Designing a minibinder for a putative NAD(P)H nitroreductase

The target is a putative NAD(P)H nitroreductase from Bacteroidota.

Target sequence: MIFDIIKKRRSVFPVQYNDVQIETADIEKVLEAANWAPNHKCTEPWRFKVIQGDAKGRLGTFLSKKYEEVDPRPKAIKIKKLQENPQRASAIIAICMQRDTNESLPEWEEVAAVAMAVQNMWLQCTEMGIGCYWSSPGLIKYMDEFLTLAEGEKCLGFFYMGNFDGELSDGKRGPIEAKTEWIS

Starting binder sequence: QRKRTPAEIKLALEIVLTMAVDSDSTEEINDLFDTADELITILQADPDDEAAQARAEEIIAKYGNHQ

Predicted complex (target, then binder):
């Protein structure tokens, strides 16, 4: 049932991934799930760049070098993790957003649509037993130096994907009642 | 909760480091690296050290159940 998948969803981090590769057909299924997100005025603002193979290492090198360039006191462990984490994934999908050329709606609605698309990806991955998480470091603002972005397109983060072993811990949330007001 | 295993503590360490990689806030990054140093110290402690185990449980509860 859909509720069980919603509750089961967890971030699964690159250190948890094993060496089993995700098939292209499974990545395509995950992207198809994204494409069914609701979006105001049918602008369909989500754009995805699938980073695989040698491109994963190039991404890691780009991120680690950019961090060193822009951070006033770069930390050695962060340089190392930025370099290594992309290599741990089977695939990395750069989550990008295309701003409507007519700016017919506020940008926050387009960001919300991309976030709904990514949540569909996460639920699809959860149903398939594929690990994933959304990484959004500030370094994403430099992604026009690594990707070819269209005018009005920007990167919102990275969707890491990988197979993993074992069971995940149960999630925890505070009660929804504390976050709900009924107005009549 | 029973004693946390070294594997569970190592996973918490990796989650904290991942969060530090994803953060742009200097204050948050420093807090996360301080937490990482605590977890390293806990991993080096006697497995029966009750204070280390209690601290491990606090950190795991804060970062392990909400993602």
């Amino acid at each position: 049932m859909i509720f069980d998948i919603i509750k089961k969803r967890r971030s699964v981090f690159p250190v948890q991934y094993n060496d089993v590769q995700i098939e292209t057909a499974d990545i395509e299924k995950v992207l198809e799930a994204a494409n069914w997100a609701p979006n105001h005025k049918c602008t369909e603002p989500w754009r995805f760049k699938v980073i695989q193979g040698d491109a994963k290492g190039r991404l890691g090198t780009f991120l680690s070098k950019k961090y060193e360039e822009v951070d006033p006191r770069p930390k050695a462990i962060k340089i190392k993790k930025l370099q290594e984490n992309p290599q741990r994934a089977s695939a990395i999908i750069a989550i990008c957003m295309q701003r409507d050329t007519n700016e017919s709606l506020p940008e926050w609605e387009e960001v919300a649509a991309v976030a709904m698309a990514v949540q569909n990806m996460w639920l699809q991955c959860t149903e398939m037993g594929i690990g994933c998480y959304w990484s959004s470091p500030g370094l994403i603002k430099y992604m026009d130096e690594f990707l070819t972005l269209a005018e009005g397109e920007k990167c919102l983060g990275f969707f890491y994907m990988g197979n993993f072993d074992g069971e995940l811990s149960d999630g925890k949330r505070g009660p929804i009642e504390a976050k709900t007001e009924w107005i009549s | 909760q029973r004693k946390r295993t070294p594997a569970e503590i190592k996973l918490a360490l990796e989650i904290v480091l991942t969060m530090a990689v994803d953060s742009d806030s200097t204050e948050e990054i420093n807090d996360l690296f301080d937490t990482a140093d605590e977890l390293i110290t806990i991993l080096q402690a006697d497995p029966d050290d009750e204070a280390a185990q209690a601290r491990a449980e606090e950190i795991i509860a804060k970062y392990g159940n909400h993602q």

All structures and binding effects described here are predicted by computation, and none has been measured.

Design 1. The starting binder receives Glu14Asp and Ala20Ile, both in helix 1. Glu14 touches target Val15 and forms a salt bridge with target Lys81, while Ala20 grazes target Lys78. Predicted binding is about unchanged, so the starting binder remains the parent, the design on which the next is built. The shorter Asp14 keeps Val15 but loses the bridge, and Ile20 rests against Lys78. These effects may be small, or they may cancel.

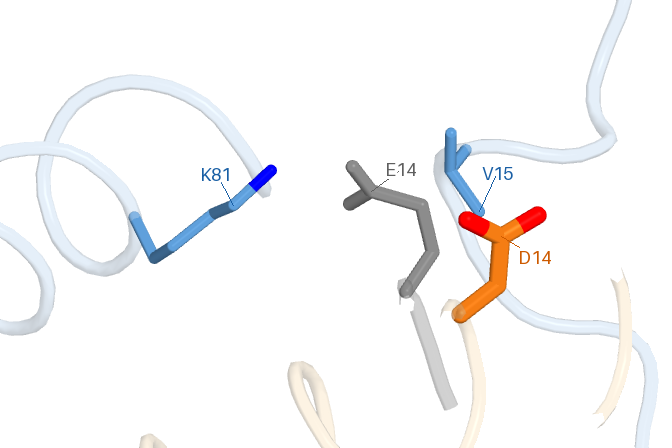
Glu14Asp beside target Val15 and Lys81, with the old side chain gray, the new one orange and target residues blue. In every panel, a dashed line is a polar contact in that particular model; a bond that most other predictions lack is treated as absent in the text.

Design 2. Thr18Asp and Val21Asp add acids to helix 1. Thr18 lies against target Phe13 and Tyr133, and Val21 against target Lys78, Lys81 and Leu82. The pair is predicted to improve binding and is carried forward. The binder shifts, and Asp21 forms salt bridges with both lysines, while Asp18 makes only light contact. Charge complementarity is a plausible reason, but neither replacement can be credited alone.

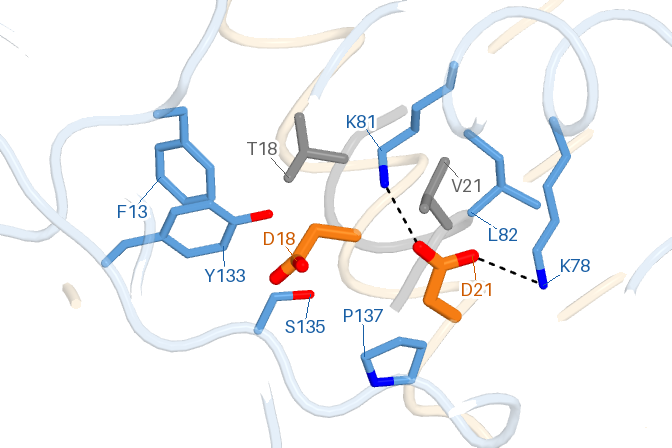
Thr18Asp and Val21Asp among target Phe13, Lys78, Lys81, Leu82 and Tyr133.

Design 3. Ser25Pro alters a binder loop residue that has no lasting target contact. The design ranks higher and becomes the parent. Pro25 has no steady partner either, but the binder shifts again and its Asp18 gains a salt bridge with target Lys81. Proline restricts the backbone, which may help position the neighboring helix.

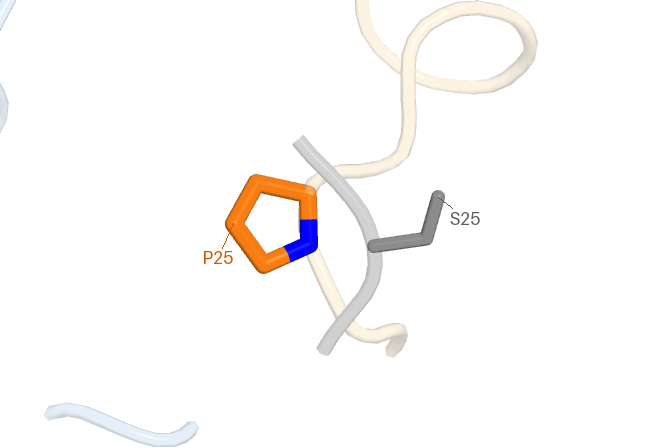
Ser25Pro, with the old binder superimposed on the new pose and no target residue near enough to draw.

Design 4. Ile15Arg is paired with Ile40Val. Ile15 contacts target Phe13 and Gln16, and Ile40, in helix 2, brushes target Ile77. The pair is expected to hurt binding and is dropped. Arg15 keeps both partners and hydrogen-bonds to Gln16, but Val40 loses touch with Ile77, and the binder's tail gives up contacts with target Arg10, Lys172 and Arg173. A flexible, charged side chain may suit the Phe13 ring less well than isoleucine does.

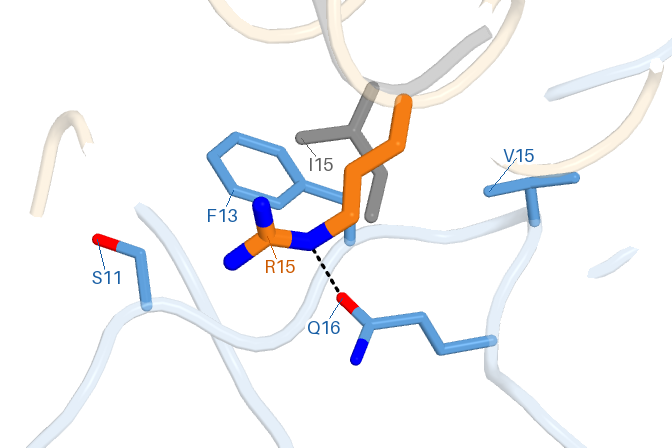
Ile15Arg near target Ser11, Phe13, Val15 and Gln16.

Design 5. Met19Phe and Asp37Ile change one site in each of the first two helices. Met19 touches target Phe13, and Asp37 touches target Ile77. The result is computed to be strongly unfavorable, and the parent stays. Phe19 hardly reaches Phe13, Ile37 still meets Ile77, and binder Leu17 and Asp34 lose target Ile77 and Lys75, respectively. A rigid ring may fit poorly at position 19, though its effect is not isolated.

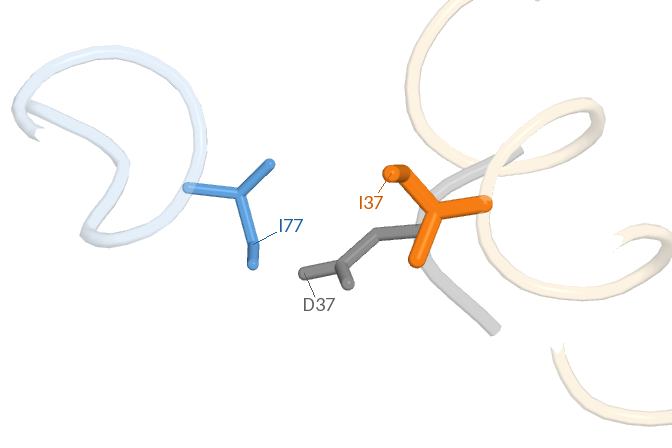
Asp37Ile next to target Ile77.

Design 6. The replacements are Glu14Phe and Asp18Asn. In this parent, Glu14 touches target Val15, while Asp18 meets target Phe13, pairs with Lys81 and hydrogen-bonds to Asn85 and, through its own backbone, Tyr133. The design ranks far lower and is discarded. Phe14 retains Val15, but Asn18 keeps only the bond to Asn85. Asparagine has nearly the shape of aspartate, so the loss of negative charge near Lys81 is a likely cost.

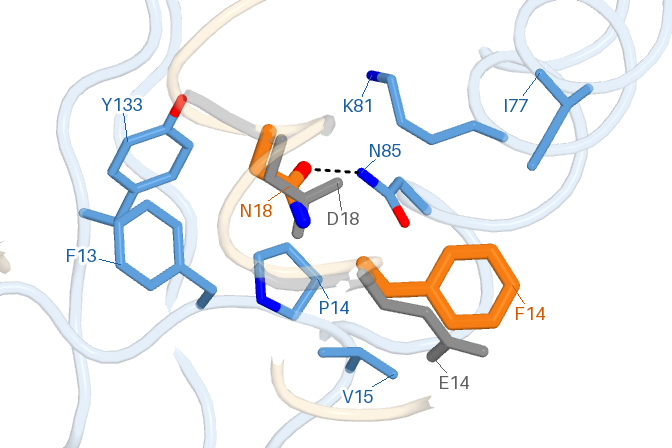
Glu14Phe and Asp18Asn with target Phe13, Val15, Lys81, Asn85 and Tyr133.

Design 7. Lys10Ile and Met19Ala both lie in helix 1, where Lys10 has no regular target partner and Met19 touches target Phe13. Together they are expected to help binding, and both are kept. Ile10 stays clear of the target, and Ala19 still reaches Phe13. A small side chain evidently suffices there, but the contacts do not explain the gain.

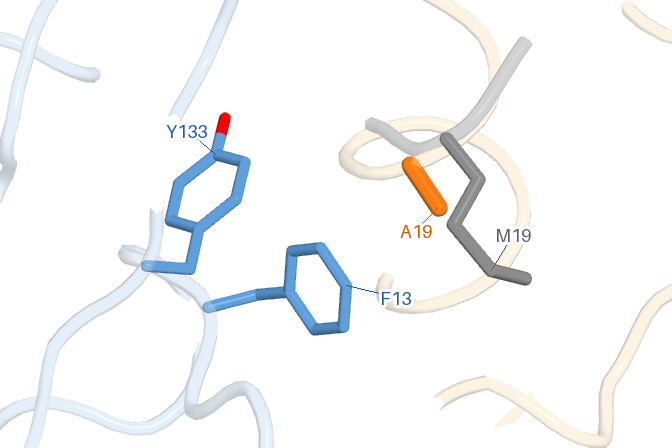
Met19Ala beside target Phe13 and Tyr133.

Design 8. Asp21Val restores the starting residue in place of an acid that forms a salt bridge with target Lys78. It is predicted to improve binding and joins the parent. Val21 nestles against target Lys81 and Leu82, while binder Asp18 and Asp22 gain close contact with target Lys81 and Ser136, respectively. Leucine and the hydrocarbon stem of lysine probably favor a nonpolar neighbor. This also suggests that Asp18 drove the gain in design 2.

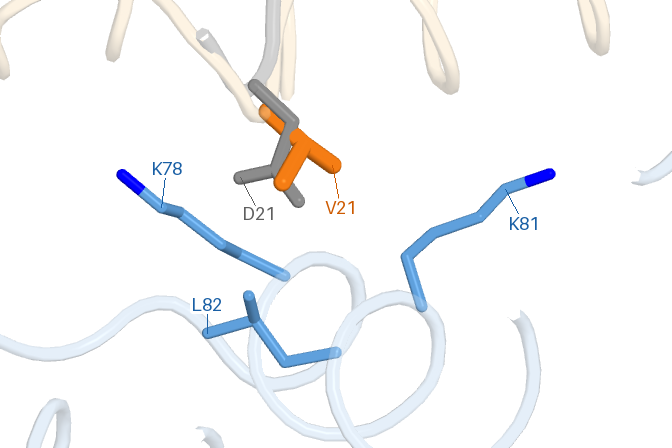
Asp21Val among target Lys78, Lys81 and Leu82.

Design 9. Leu11Val and Glu14Tyr replace residues that both touch target Val15, with Glu14 again bridging to target Lys81. The pair is computed to be unfavorable and is not kept. Val11 falls short of Val15, and Tyr14 lies against Val15 and Lys81 without a charge pair. Either loss could contribute, although the bridge disappears without net cost in design 1.

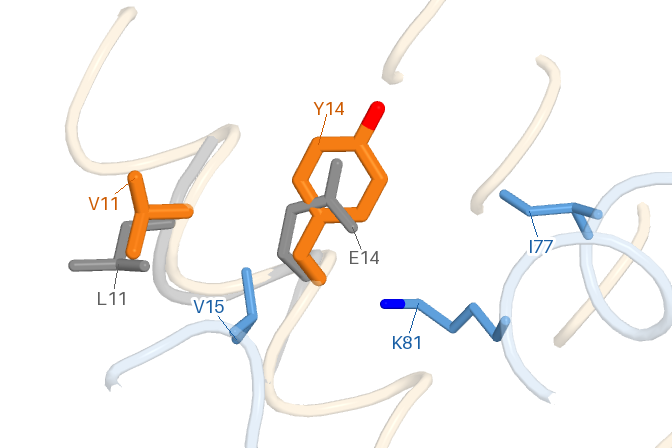
Leu11Val and Glu14Tyr near target Val15, Ile77 and Lys81.

Design 10. Asp22Tyr changes the end of helix 1, where Asp22 fits against target Ser135, Ser136 and Pro137, hydrogen-bonding to Ser135 and the Ser136 backbone. It is predicted to impair binding severely, so Asp22 stays. Tyr22 reaches target Leu82 and bonds to target Tyr160, but the serine hydrogen bonds vanish. This site appears to need a compact polar group more than added surface.

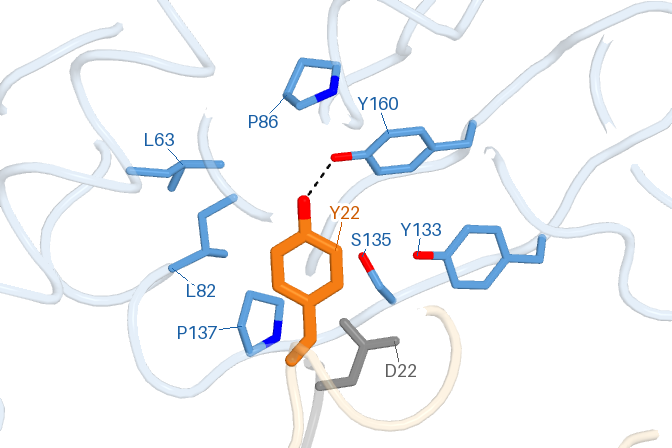
Asp22Tyr with target Leu82, Ser135, Pro137 and Tyr160.

Design 11. Ile15Glu and Asp18Leu swap the order of a nonpolar residue and an acid. Ile15 contacts target Phe13 and Gln16. Asp18 now sits against target Phe13, Pro14 and Val15, bridges to Lys81, and hydrogen-bonds to Asn85 and the Val15 backbone. The design ranks far below the parent and is dropped. It cannot be placed reliably on the target, so its contacts are unknown, but a leucine side chain cannot supply those polar bonds.

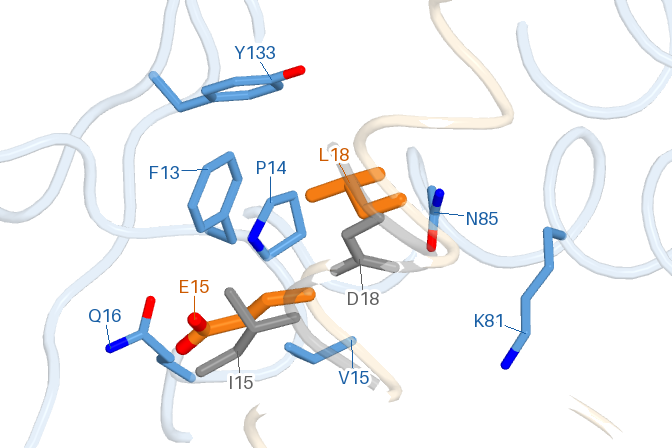
Ile15Glu and Asp18Leu with target Phe13, Val15, Gln16, Lys81 and Asn85.

Design 12. Asp49Asn neutralizes a binder loop residue away from the interface. The ranking is essentially level, and the parent is retained. Asn49 also makes no sustained target contact, which probably explains why its charge matters little.

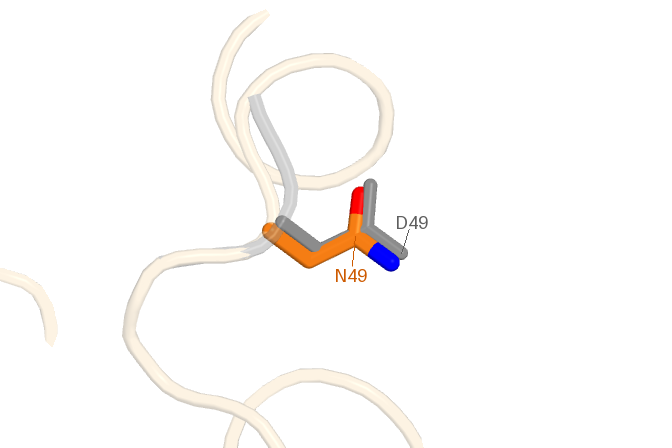
Asp49Asn, with no target residue close enough to show.

Design 13. Asp18Trp accompanies Asn30Asp. Asp18 holds its polar network with target Val15, Lys81 and Asn85, and Asn30, in helix 2, touches target Lys75. The pair is expected to hurt binding greatly and is rejected. Asp30 keeps Lys75. Trp18 spreads as far as target Arg88 and Tyr160 but forms none of the old polar bonds, and binder Ala19 loses target Phe13. Broader contact seems a poor substitute for that network.

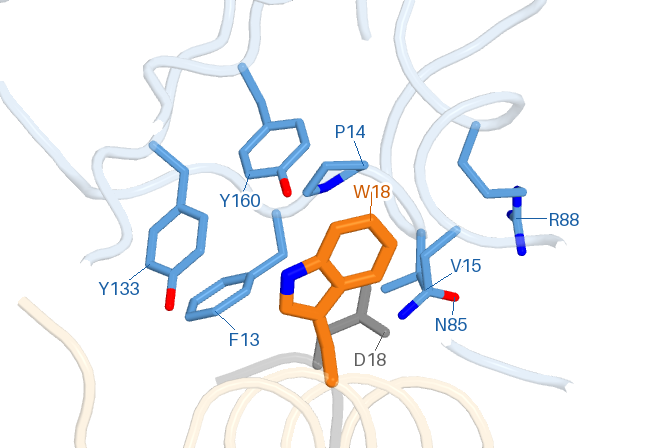
Asp18Trp among target Phe13, Asn85, Arg88, Tyr133 and Tyr160.

Design 14. Glu14Gln and Asp18Val replace acids that each touch target Val15 and pair with target Lys81. The combination is computed to be highly unfavorable, leaving the parent in place. Gln14 keeps Val15, and Val18 touches target Phe13, Val15 and Asn85, but the salt bridges are gone and binder Val21 also loses Lys81. Leaving that lysine without an acidic partner is the likely penalty.

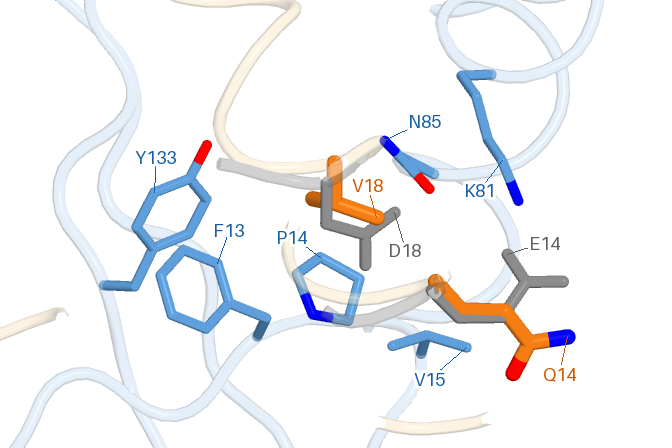
Glu14Gln and Asp18Val beside target Phe13, Val15, Lys81 and Asn85.

Design 15. Glu14Pro comes with Ala19Ile. Glu14 engages target Val15 and Lys81, and Ala19 rests on target Phe13. The design ranks much lower and is set aside. No dependable bound arrangement emerges. Proline may disrupt helix 1, and isoleucine may crowd position 19.

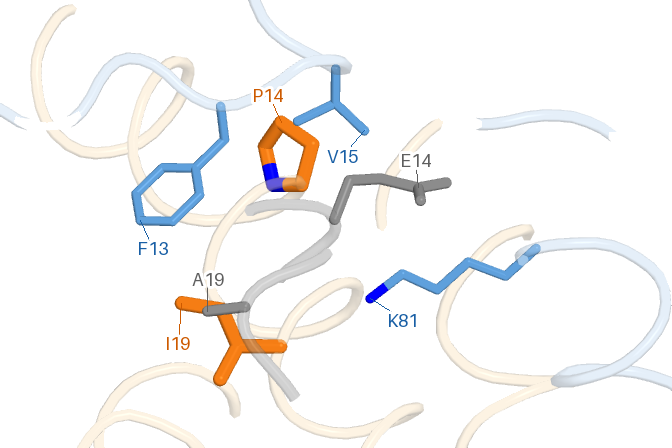
Glu14Pro and Ala19Ile with target Phe13, Val15 and Lys81.

Design 16. Asn65Met alters the binder's tail, where Asn65 has no persistent target contact in this parent. The replacement is computed to be roughly neutral and is not adopted. Met65 touches target Lys172, and binder Gln67 gains a hydrogen bond to that lysine's backbone. Such additions may be worth little in a mobile tail.

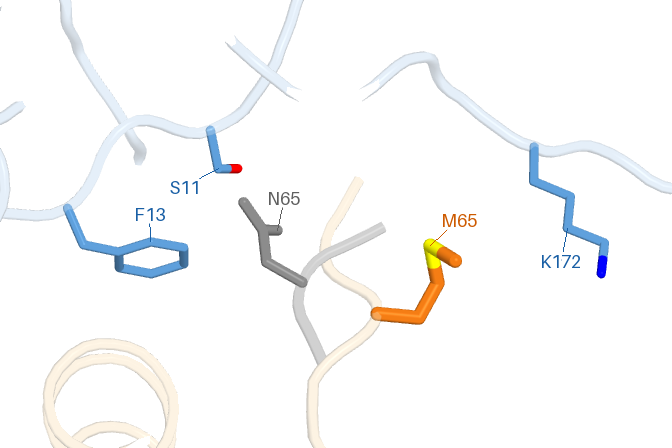
Asn65Met near target Ser11, Phe13 and Lys172.

Design 17. Ser23Glu, in the loop after helix 1, is combined with Phe33Leu in helix 2. Ser23 skims target Lys78, and Phe33 lies against target Ile77 and Lys78. The pair is predicted to improve binding and is kept. Glu23 still only skims Lys78, while Leu33 meets target Lys75 and Lys78. Binder Val21 gains contact and a backbone hydrogen bond with Lys78, and binder Asp22 bonds to target Tyr133 while easing away from Ser136. The smaller leucine may let the helices settle, or the added acid may attract the lysines.

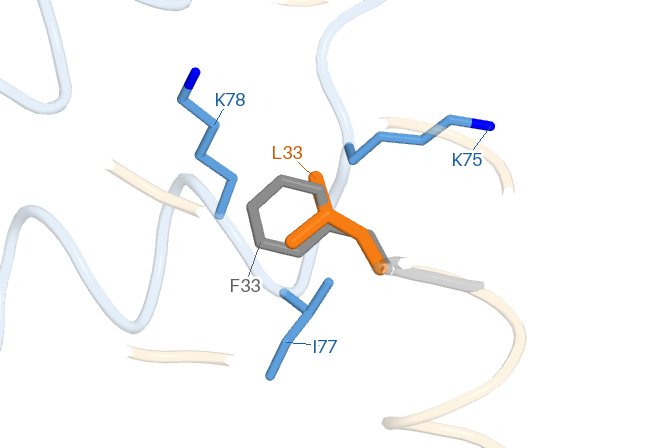
Phe33Leu among target Lys75, Ile77 and Lys78.

Design 17 is the best overall and ranks far above the start. It carries Lys10Ile, Thr18Asp, Met19Ala, Ser23Glu, Ser25Pro and Phe33Leu.

Final binder sequence: QRKRTPAEIILALEIVLDAAVDEDPTEEINDLLDTADELITILQADPDDEAAQARAEEIIAKYGNHQ

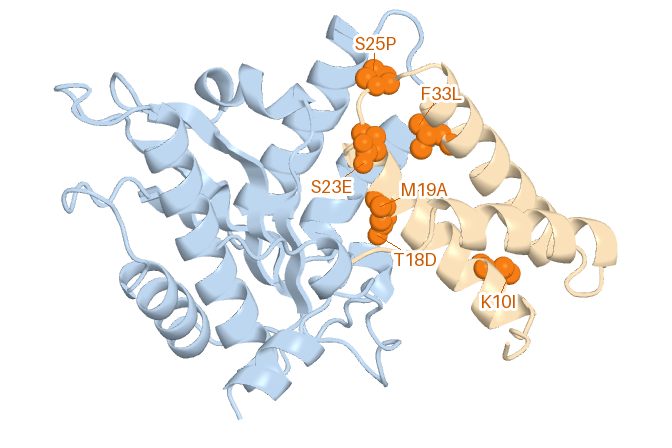
The final complex, with the target pale blue, the binder pale orange and side chains that differ from the start as orange spheres.

The predictions favor a binder whose first helix presents short acids at positions 18 and 22. Asp18 engages target Lys81, Asn85 and the Val15 backbone, and Asp22 bonds to target Ser135 and Tyr133. Every design that removes either ranks far lower, although Asp18 is never replaced alone. Around them, the favored residues are nonpolar and modest in size: Leu11 against target Val15, Ile15 and Ala19 against target Phe13, and Val21 against target Lys81 and Leu82. Position 14 appears to accept either acid.

Beyond that helix, the predictions favor proline at loop position 25 and, as a pair, Glu23 and Leu33 near target Lys78. Helix 2 covers target Lys75 and Ile77, while the tail's His66 and Gln67 hydrogen-bond along target Arg9 to Ser11. The predictions argue against bulky side chains at 18, 19 and 22, charge at 15 or 21, proline within helix 1, and removing the acids facing Lys81, though of these only the effects at 21 and 22 are isolated by single replacements.